A binder to this site on ribosome-binding factor A faced a mixed chemical problem. It had to cover helices and strands bearing small and hydrophobic side chains, while accommodating histidines among them and arginines and aspartates in the neighboring loops. All structures and binding outcomes described here were predictions from modeled complexes, not measurements.

Target sequence: MRRVDEAVREVLGDAVAKDLKDPRVGFVTVTEVRTSPDLRHARVYISVFGTDQERADTLAGLSSAHGILQARVARELRLKRTPTLEFALDDTAQRAARLEALIEEVTEDGA

Starting antibody Fv: VH: QVQLVQSGAEVKKPGASVKVSCKAFGYTFTYHMLHWVRQAPGQGLEWVGWIMPEYGVTNYAQKFQGRVTMTRDTSISTAYMELSRLRSDDTAVYYCARQLFDPFALDIWGQGTMVTVSS VL: DIQMTQSPSSVSASVGDRVTIACRASESIDRFLNWYQQRPGKAPQLLIYAADDLHSGVPSRFSGSGSGTDFTLTINSLQPEDFATYYCQQDFGEDWTFGGGTKLEIK

The two are predicted to dock like this:
Amino acid sequence: MRRVDEAVREVLGDAVAKDLKDPRVGFVTVTEVRTSPDLRHARVYISVFGTDQERADTLAGLSSAHGILQARVARELRLKRTPTLEFALDDTAQRAARLEALIEEVTEDGA
Amino acid sequence: QVQLVQSGAEVKKPGASVKVSCKAFGYTFTYHMLHWVRQAPGQGLEWVGWIMPEYGVTNYAQKFQGRVTMTRDTSISTAYMELSRLRSDDTAVYYCARQLFDPFALDIWGQGTMVTVSS
Amino acid sequence: DIQMTQSPSSVSASVGDRVTIACRASESIDRFLNWYQQRPGKAPQLLIYAADDLHSGVPSRFSGSGSGTDFTLTINSLQPEDFATYYCQQDFGEDWTFGGGTKLEIK
Repeated sequence: MRRVDEAVREVLGDAVAKDLKDPRVGFVTVTEVRTSPDLRHARVYISVFGTDQERADTLAGLSSAHGILQARVARELRLKRTPTLEFALDDTAQRAARLEALIEEVTEDGA
Repeated sequence: QVQLVQSGAEVKKPGASVKVSCKAFGYTFTYHMLHWVRQAPGQGLEWVGWIMPEYGVTNYAQKFQGRVTMTRDTSISTAYMELSRLRSDDTAVYYCARQLFDPFALDIWGQGTMVTVSS
Repeated sequence: DIQMTQSPSSVSASVGDRVTIACRASESIDRFLNWYQQRPGKAPQLLIYAADDLHSGVPSRFSGSGSGTDFTLTINSLQPEDFATYYCQQDFGEDWTFGGGTKLEIK
């Protein structure tokens, strides 16, 4: 499962950098892919550098191009069933920091 | 019970605007894209666009670019579609529909809102 | 825009019959095709997604097949509740498009 996640991430990272012509897509990095166990769905986390509008535009552009991107994944990875792609903004650093604070709070309180 | 409940029928004159609402029940509103699809009397289905409620991000069909605006209020789990510069051929039932998160299909539809444009 | 062409536009059939409805895309859409049923006066309901996957709660007499440009919906052993209009829809392109519909009528 993690091997599929990494393989999809690499194909998408390359496809996003080279294949998309949509002017809405800004400077973007595919940071994480999480596929469902049955390989029917993949959530694709992206990091977009720029303004909130540039982030919104990039998310719209990638989401509207899901068919082309999914077909690219299917071709490159020769999967029996290629997952549908759902794009989401990555706030992993913020999420990780919040989780660590919550964990530390629980362990210190003994709760 | 997952459902989408839409605002009531509207009668408008050419040149006016209409704003249709769609309230979500029974699921987390921000987890699913919402689409708008219309159907003129006796005709087939026509896609208008989608909104991502979490971010307010939209994508409109080319035909409607410049005339449609999709918004939402996440505090009341409600999406809106506004269509401006109405013409008689905009007369249709307007549906909102939830996109499945796992497969990309429209699994839950609102009851539809009839919009009639007549002089 | 990717055009979706359904055929036939209408079909008359009897309870118990087998019916096949065709849908053709103007360019390859891989397996990005969904089927909906719409009964008179009602909103559409999802039947099949990804060309051949049955939506939860849909009877097994419905099946889908195809990839690329040519797709079919098959209804085995028609029931009275199956008399409705059926639409195919692609989600491959930036603009989603529906087929023109196939009306299935009682003979």

Numbering runs sequentially along each chain, without an antibody numbering scheme. Antibody residues are labeled heavy-chain or light-chain, and the others belong to the target. Each round began from the best design so far and was judged against it.

## Round 1: heavy-chain Asn59Gln + light-chain Glu94Lys

The variant modeled here was heavy-chain Asn59Gln + light-chain Glu94Lys, and it appeared to impair binding severely. The CDR-H2 asparagine had hydrogen-bonded to target Arg24. The CDR-L3 glutamate had formed a salt bridge with the same arginine and rested against Ser64, though near the like-charged Asp22. The variant could not be placed reliably on the target. Lysine may have repelled Arg24, but neither change was tested alone, and both were dropped.

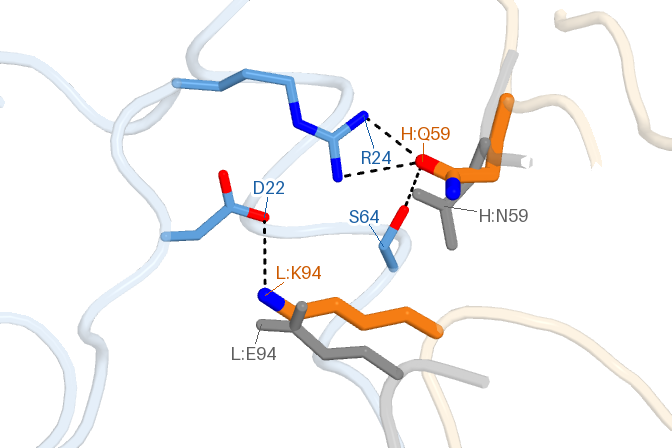
Light-chain Glu94Lys + heavy-chain Asn59Gln, with old side chains in gray, new ones in orange, and target Asp22, Arg24 and Ser64 in blue. Dashes in these pictures mark polar contacts in a single prediction; only those that persist from model to model count as bonds in the text.

## Round 2: heavy-chain Tyr55Asn

When heavy-chain Tyr55Asn was introduced, the predicted verdict was a large impairment. This CDR-H2 tyrosine had lain against target Leu59 and Leu89 and hydrogen-bonded to the Leu89 backbone. No dependable binding arrangement emerged with asparagine, which can form hydrogen bonds but probably lacked the reach and nonpolar surface needed here. Tyrosine stayed.

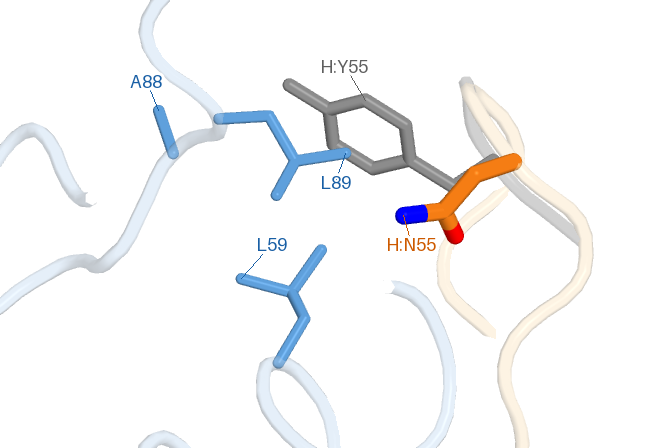
Heavy-chain Tyr55Asn, overlaid on the earlier design's pose, with target Leu59, Ala88 and Leu89.

## Round 3: heavy-chain Trp50Tyr

As I read the prediction, heavy-chain Trp50Tyr was a major loss for binding. The CDR-H2 tryptophan had covered target Ala60 and Ser63, and the variant's contacts were uncertain. Small helix residues leave room for a broad ring to lie close, and tyrosine may have filled too little of that space. The change was discarded.

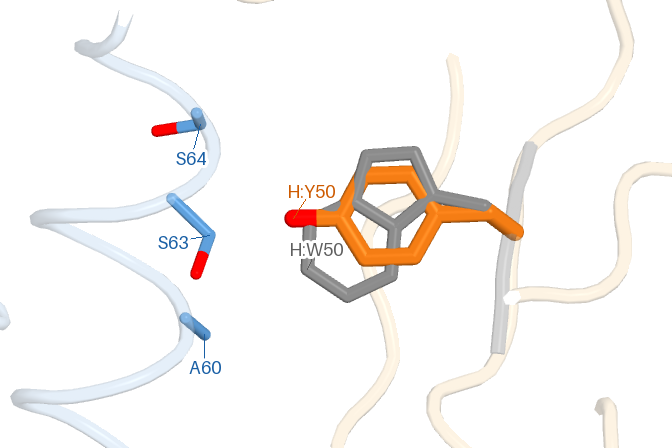
Heavy-chain Trp50Tyr, superimposed on the earlier design's pose, with target Ala60, Ser63 and Ser64.

## Round 4: heavy-chain Asn59Glu

Basically, heavy-chain Asn59Glu pushed predicted binding sharply downward. Trading a hydrogen bond to target Arg24 for a possible salt bridge looked reasonable, yet no convincing complex resulted. Glutamate, like the glutamine of round 1, is one carbon longer than asparagine, so fit may have mattered more than charge. Asparagine was retained.

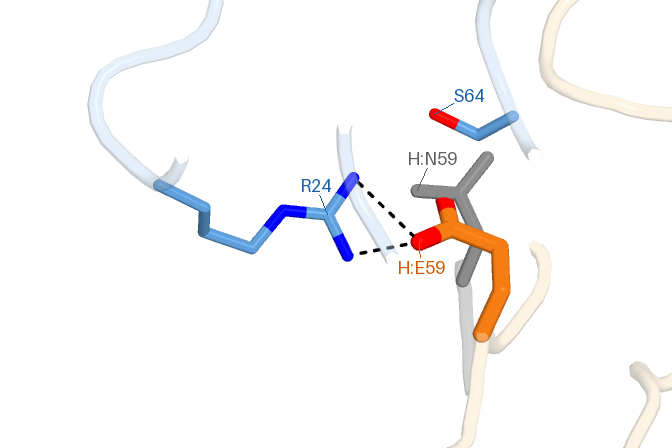
Heavy-chain Asn59Glu with target Arg24 and Ser64.

## Round 5: heavy-chain Val57Tyr

The computed summary for heavy-chain Val57Tyr was a large setback. This CDR-H2 valine had nestled against target Ala56 and Ala60, about a helical turn apart. The variant's position was unresolved, but a plausible reading was that tyrosine crowded a closely fitted spot. Valine remained.

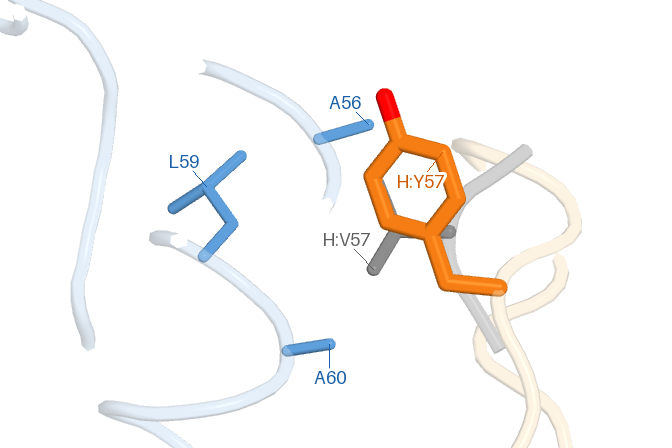
Heavy-chain Val57Tyr with target Ala56, Leu59 and Ala60.

## Round 6: heavy-chain Val57Glu + light-chain Phe32Asn

Heavy-chain Val57Glu + light-chain Phe32Asn appeared to weaken modeled binding greatly. A charge replaced the valine facing the target alanines, and a small amide replaced the CDR-L1 ring that had contacted His66, Gly67 and Gln70. The new contacts could not be trusted. Either loss of nonpolar packing might have been responsible, and the pair was set aside.

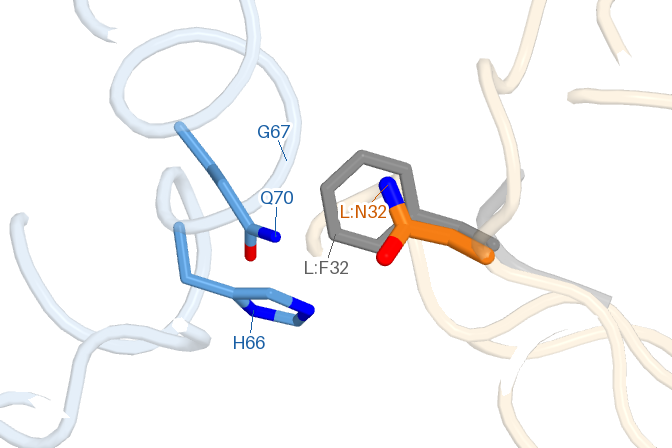
Light-chain Phe32Asn, laid over the earlier design's pose, with target His66, Gly67 and Gln70.

## Round 7: heavy-chain Tyr55His

This round modeled heavy-chain Tyr55His, which appeared to damage binding badly. Histidine kept an aromatic ring, but the antibody had no well-defined placement. Together with round 2, this suggested that smaller, more polar residues could not both cover target Leu59 and Leu89 and reach the Leu89 backbone. Tyrosine was kept.

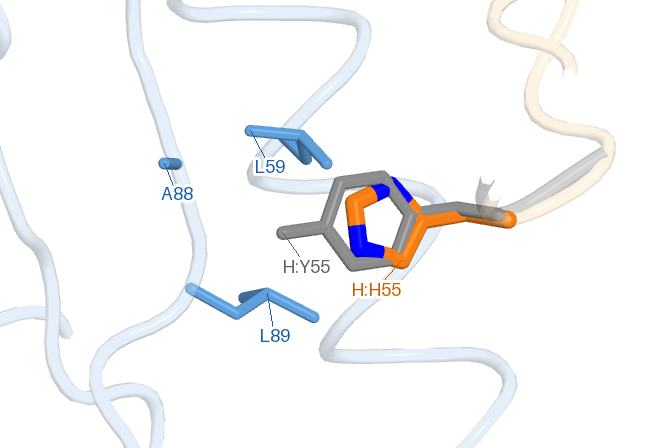
Heavy-chain Tyr55His, overlaid on the earlier design's pose, with target Leu59, Ala88 and Leu89.

## Round 8: heavy-chain Trp50Val

With heavy-chain Trp50Val in place, the verdict was much poorer predicted binding. No reliable picture showed what replaced tryptophan's contact with target Ala60 and Ser63. Neither a smaller aromatic nor a compact hydrophobic residue had served, which pointed to the size and shape of the indole ring. The starting design remained the best design so far.

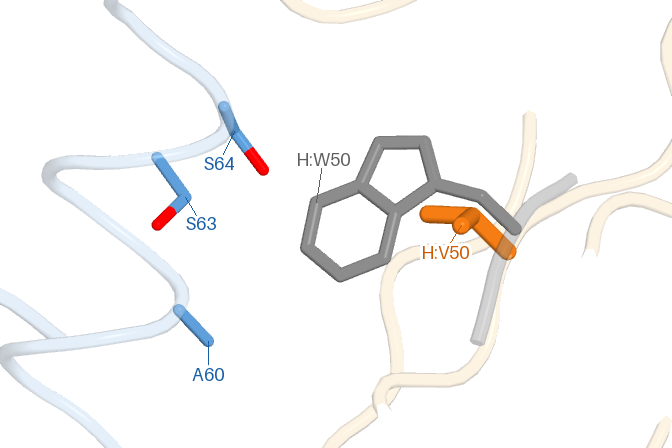
Heavy-chain Trp50Val with target Ala60, Ser63 and Ser64.

## Round 9: light-chain Phe32Leu

I read light-chain Phe32Leu as a gain for predicted binding. Leucine kept the contact with target Gln70 but gave up those with His66 and Gly67, and heavy-chain Phe101 lost its packing against His41. These losses did not explain the improvement, although a branched side chain may have sat more easily beside the helix while remaining hydrophobic, unlike round 6's asparagine. The change was carried forward.

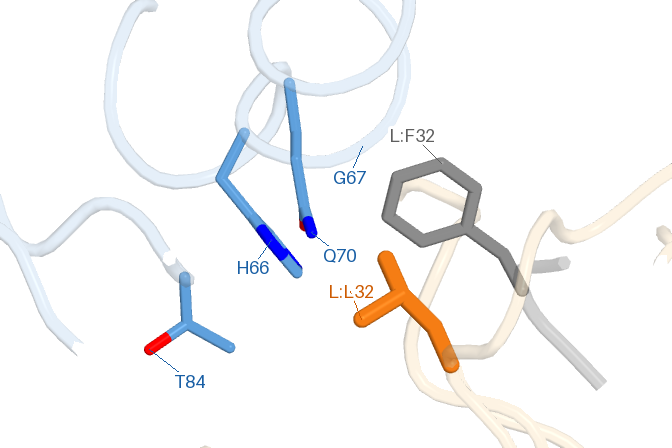
Light-chain Phe32Leu with target His66, Gly67, Gln70 and Thr84.

## Round 10: heavy-chain Pro103Gly

Put simply, heavy-chain Pro103Gly pushed computed binding upward. The CDR-H3 proline had only grazed target Thr84, whereas glycine made a backbone hydrogen bond to His41. Proline restricts the backbone and lacks an amide hydrogen, so glycine probably let the loop settle better against the target's strands. It joined light-chain Leu32 in the best design so far.

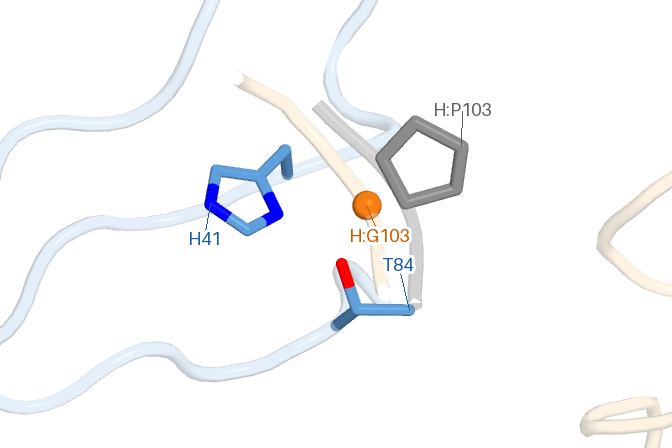
Heavy-chain Pro103Gly with target His41 and Thr84.

## Round 11: light-chain Ala50Val

In summary, light-chain Ala50Val was predicted to be roughly neutral. The CDR-L2 alanine had hydrogen-bonded through its backbone to target Arg81, while valine merely brushed Arg81 and Thr84. That bond therefore seemed dispensable, but valine offered no advantage and was not adopted.

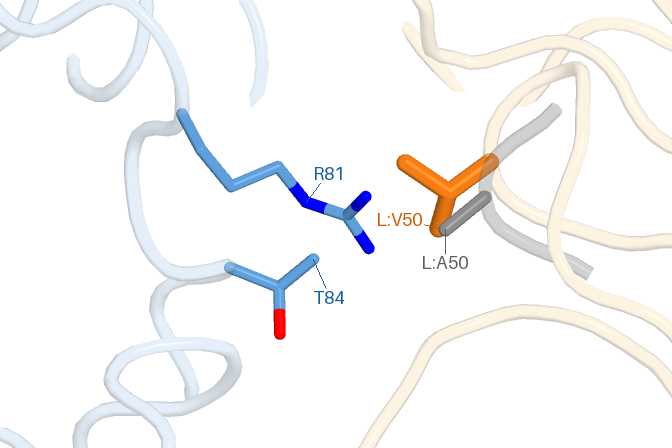
Light-chain Ala50Val with target Arg81 and Thr84.

## Round 12: heavy-chain Tyr31Trp + heavy-chain Phe101Tyr

Heavy-chain Tyr31Trp + heavy-chain Phe101Tyr appeared to have little effect on modeled binding. Neither ring at the CDR-H1 position made lasting contact with the target. The CDR-H3 phenylalanine by now leaned on target Arg43, and its tyrosine replacement only skimmed His41, Arg43 and Glu86. The added hydroxyl apparently found no firm partner, and neither change was kept.

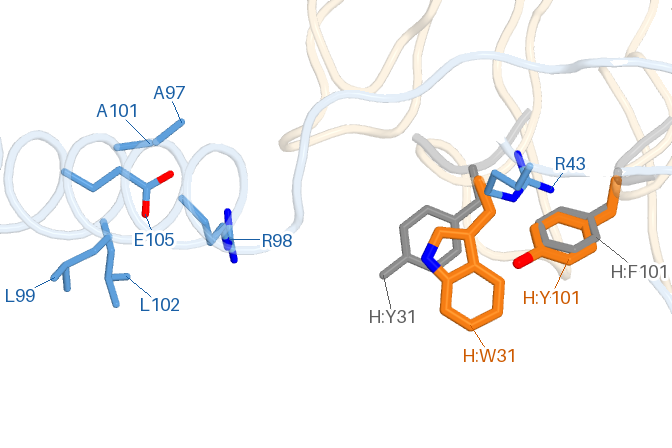
Heavy-chain Tyr31Trp + heavy-chain Phe101Tyr with target residues including Arg43, Arg98 and Leu102.

## Round 13: heavy-chain Glu54Leu

The change modeled next was heavy-chain Glu54Leu, and it appeared to leave binding essentially unaffected. Neither residue at this CDR-H2 position engaged the target steadily, which probably explained why exchanging a charge for a hydrophobic group mattered so little. Glutamate stayed.

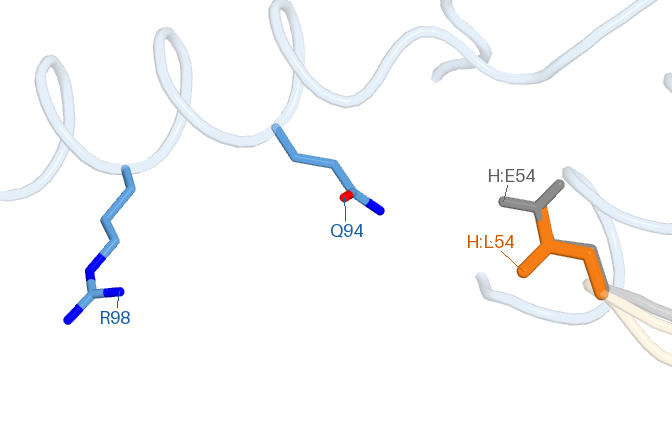
Heavy-chain Glu54Leu with target Gln94 and Arg98.

## Round 14: heavy-chain Glu54Asp + heavy-chain Asp102Leu

Once heavy-chain Glu54Asp + heavy-chain Asp102Leu was introduced, the predicted verdict was no real change. The shortened CDR-H2 acid still had no stable partner, and the CDR-H3 leucine rested on target His41 as aspartate had. Heavy-chain Gly103 gained a backbone hydrogen bond to target Glu86 without any evident net benefit. The pair was left behind.

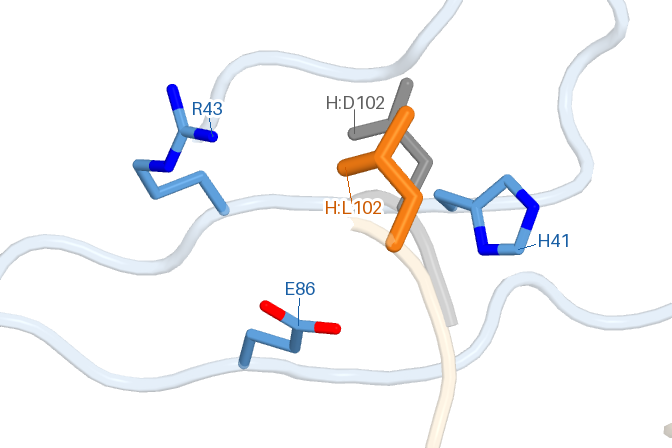
Heavy-chain Asp102Leu with target His41, Arg43 and Glu86.

## Round 15: heavy-chain Asp102Leu

To my eye, heavy-chain Asp102Leu alone was a non-event for predicted binding. Contact with target His41 persisted, suggesting that it did not require a charge. Heavy-chain Tyr55 lost its hydrogen bond to the target Leu89 backbone, a hint that rounds 2 and 7 had cost more than that bond alone. Aspartate was retained.

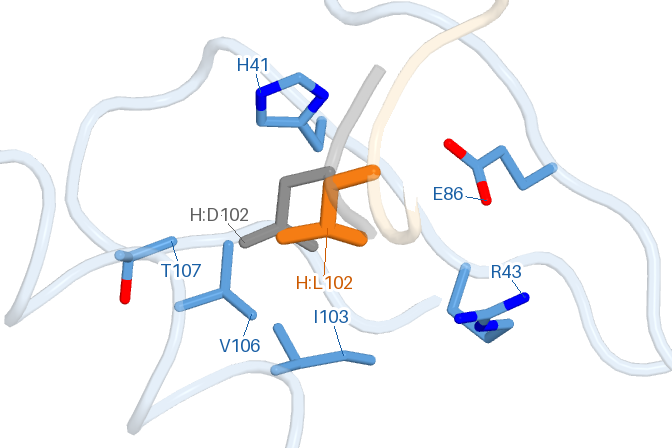
Heavy-chain Asp102Leu with target residues including His41, Arg43 and Glu86.

## Round 16: heavy-chain Phe101Gln

In essence, heavy-chain Phe101Gln moved expected binding almost nowhere. Packing on target Arg43 gave way to glancing contact with His41 and Glu86. Heavy-chain Phe104 also came away from Glu86, and light-chain Ala50 lost its backbone bond to Arg81. The contacts did not reveal why these losses were tolerated. Glutamine was not carried forward.

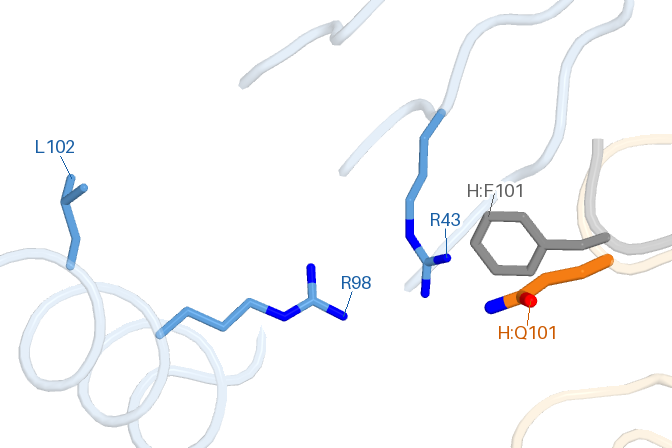
Heavy-chain Phe101Gln with target Arg43, Arg98 and Leu102.

## Round 17: heavy-chain His32Lys + light-chain Asp91Ser

The summary for heavy-chain His32Lys + light-chain Asp91Ser was a predicted improvement. The CDR-H1 position had no persistent target contact before or after, and the CDR-L3 serine preserved aspartate's backbone hydrogen bond to target His66.

The differences lay elsewhere. Heavy-chain Glu54 gained a salt bridge to Arg43, heavy-chain Tyr55 reached Ala88, and heavy-chain Phe101 returned to His41. Meanwhile, packing was lost between heavy-chain Asp102 and His41, heavy-chain Phe104 and Glu86, and light-chain Leu32 and Gln70. The loops may have resettled, but neither change could be credited separately. Both were kept.

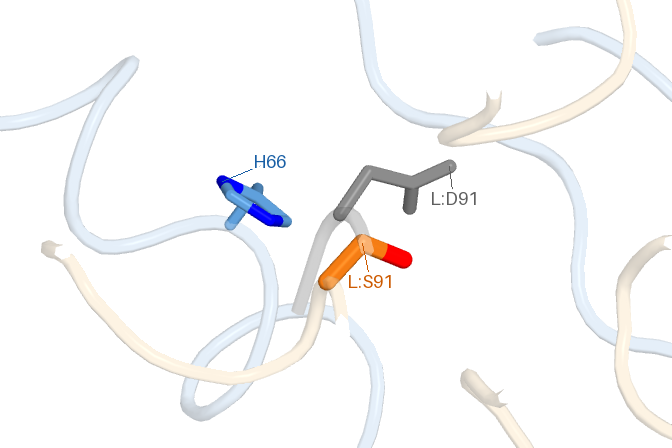
Light-chain Asp91Ser with target His66.

## The resulting design

The best design overall carried heavy-chain His32Lys + heavy-chain Pro103Gly + light-chain Phe32Leu + light-chain Asp91Ser. It ranked far above the start in predicted binding, and its interface was modeled with confidence.

Final sequence: VH: QVQLVQSGAEVKKPGASVKVSCKAFGYTFTYKMLHWVRQAPGQGLEWVGWIMPEYGVTNYAQKFQGRVTMTRDTSISTAYMELSRLRSDDTAVYYCARQLFDGFALDIWGQGTMVTVSS VL: DIQMTQSPSSVSASVGDRVTIACRASESIDRLLNWYQQRPGKAPQLLIYAADDLHSGVPSRFSGSGSGTDFTLTINSLQPEDFATYYCQQSFGEDWTFGGGTKLEIK

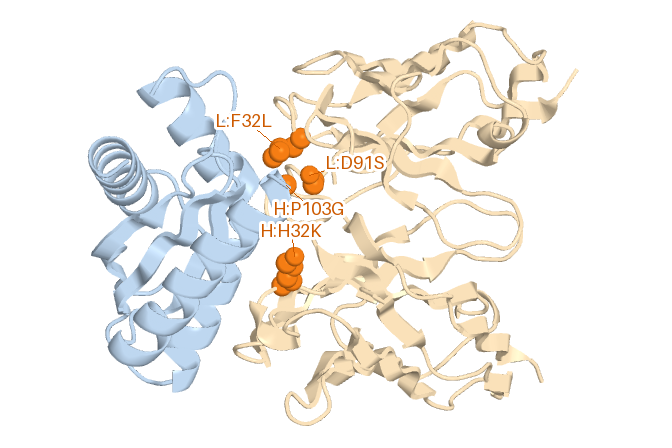
The whole final complex, with the target in pale blue, the antibody in pale orange, and side chains that differ from the start as orange spheres.

## What the target wanted

Along the target helix from Ala56 to Ser63, the predictions favored closely fitted hydrophobic residues: broad heavy-chain Trp50 over Ser63, compact heavy-chain Val57 against the alanines, and heavy-chain Tyr55 spanning Leu59 and Leu89. At Arg24, they favored the short amide of heavy-chain Asn59, accompanied by acidic light-chain Glu94.

Other contacts were present but never tested. Heavy-chain Met52 lay on Leu59, heavy-chain Phe104 on His66, Thr84 and Leu85, light-chain Phe92 on Gly67 and Ile68, and light-chain Trp96 on His66. Light-chain Asp53 formed salt bridges with Arg40 and Arg81, and light-chain Tyr49 hydrogen-bonded to Arg40.

Around that core, the predictions preferred leucine at light-chain position 32, flexible glycine at heavy-chain position 103, and heavy-chain Lys32 together with light-chain Ser91. They were largely indifferent to the changes tried at heavy-chain positions 31, 54, 101 and 102 and light-chain position 50. They argued against shrinking heavy-chain Trp50 or Tyr55, putting a bulky ring in place of heavy-chain Val57, or lengthening heavy-chain Asn59, even to supply a complementary charge.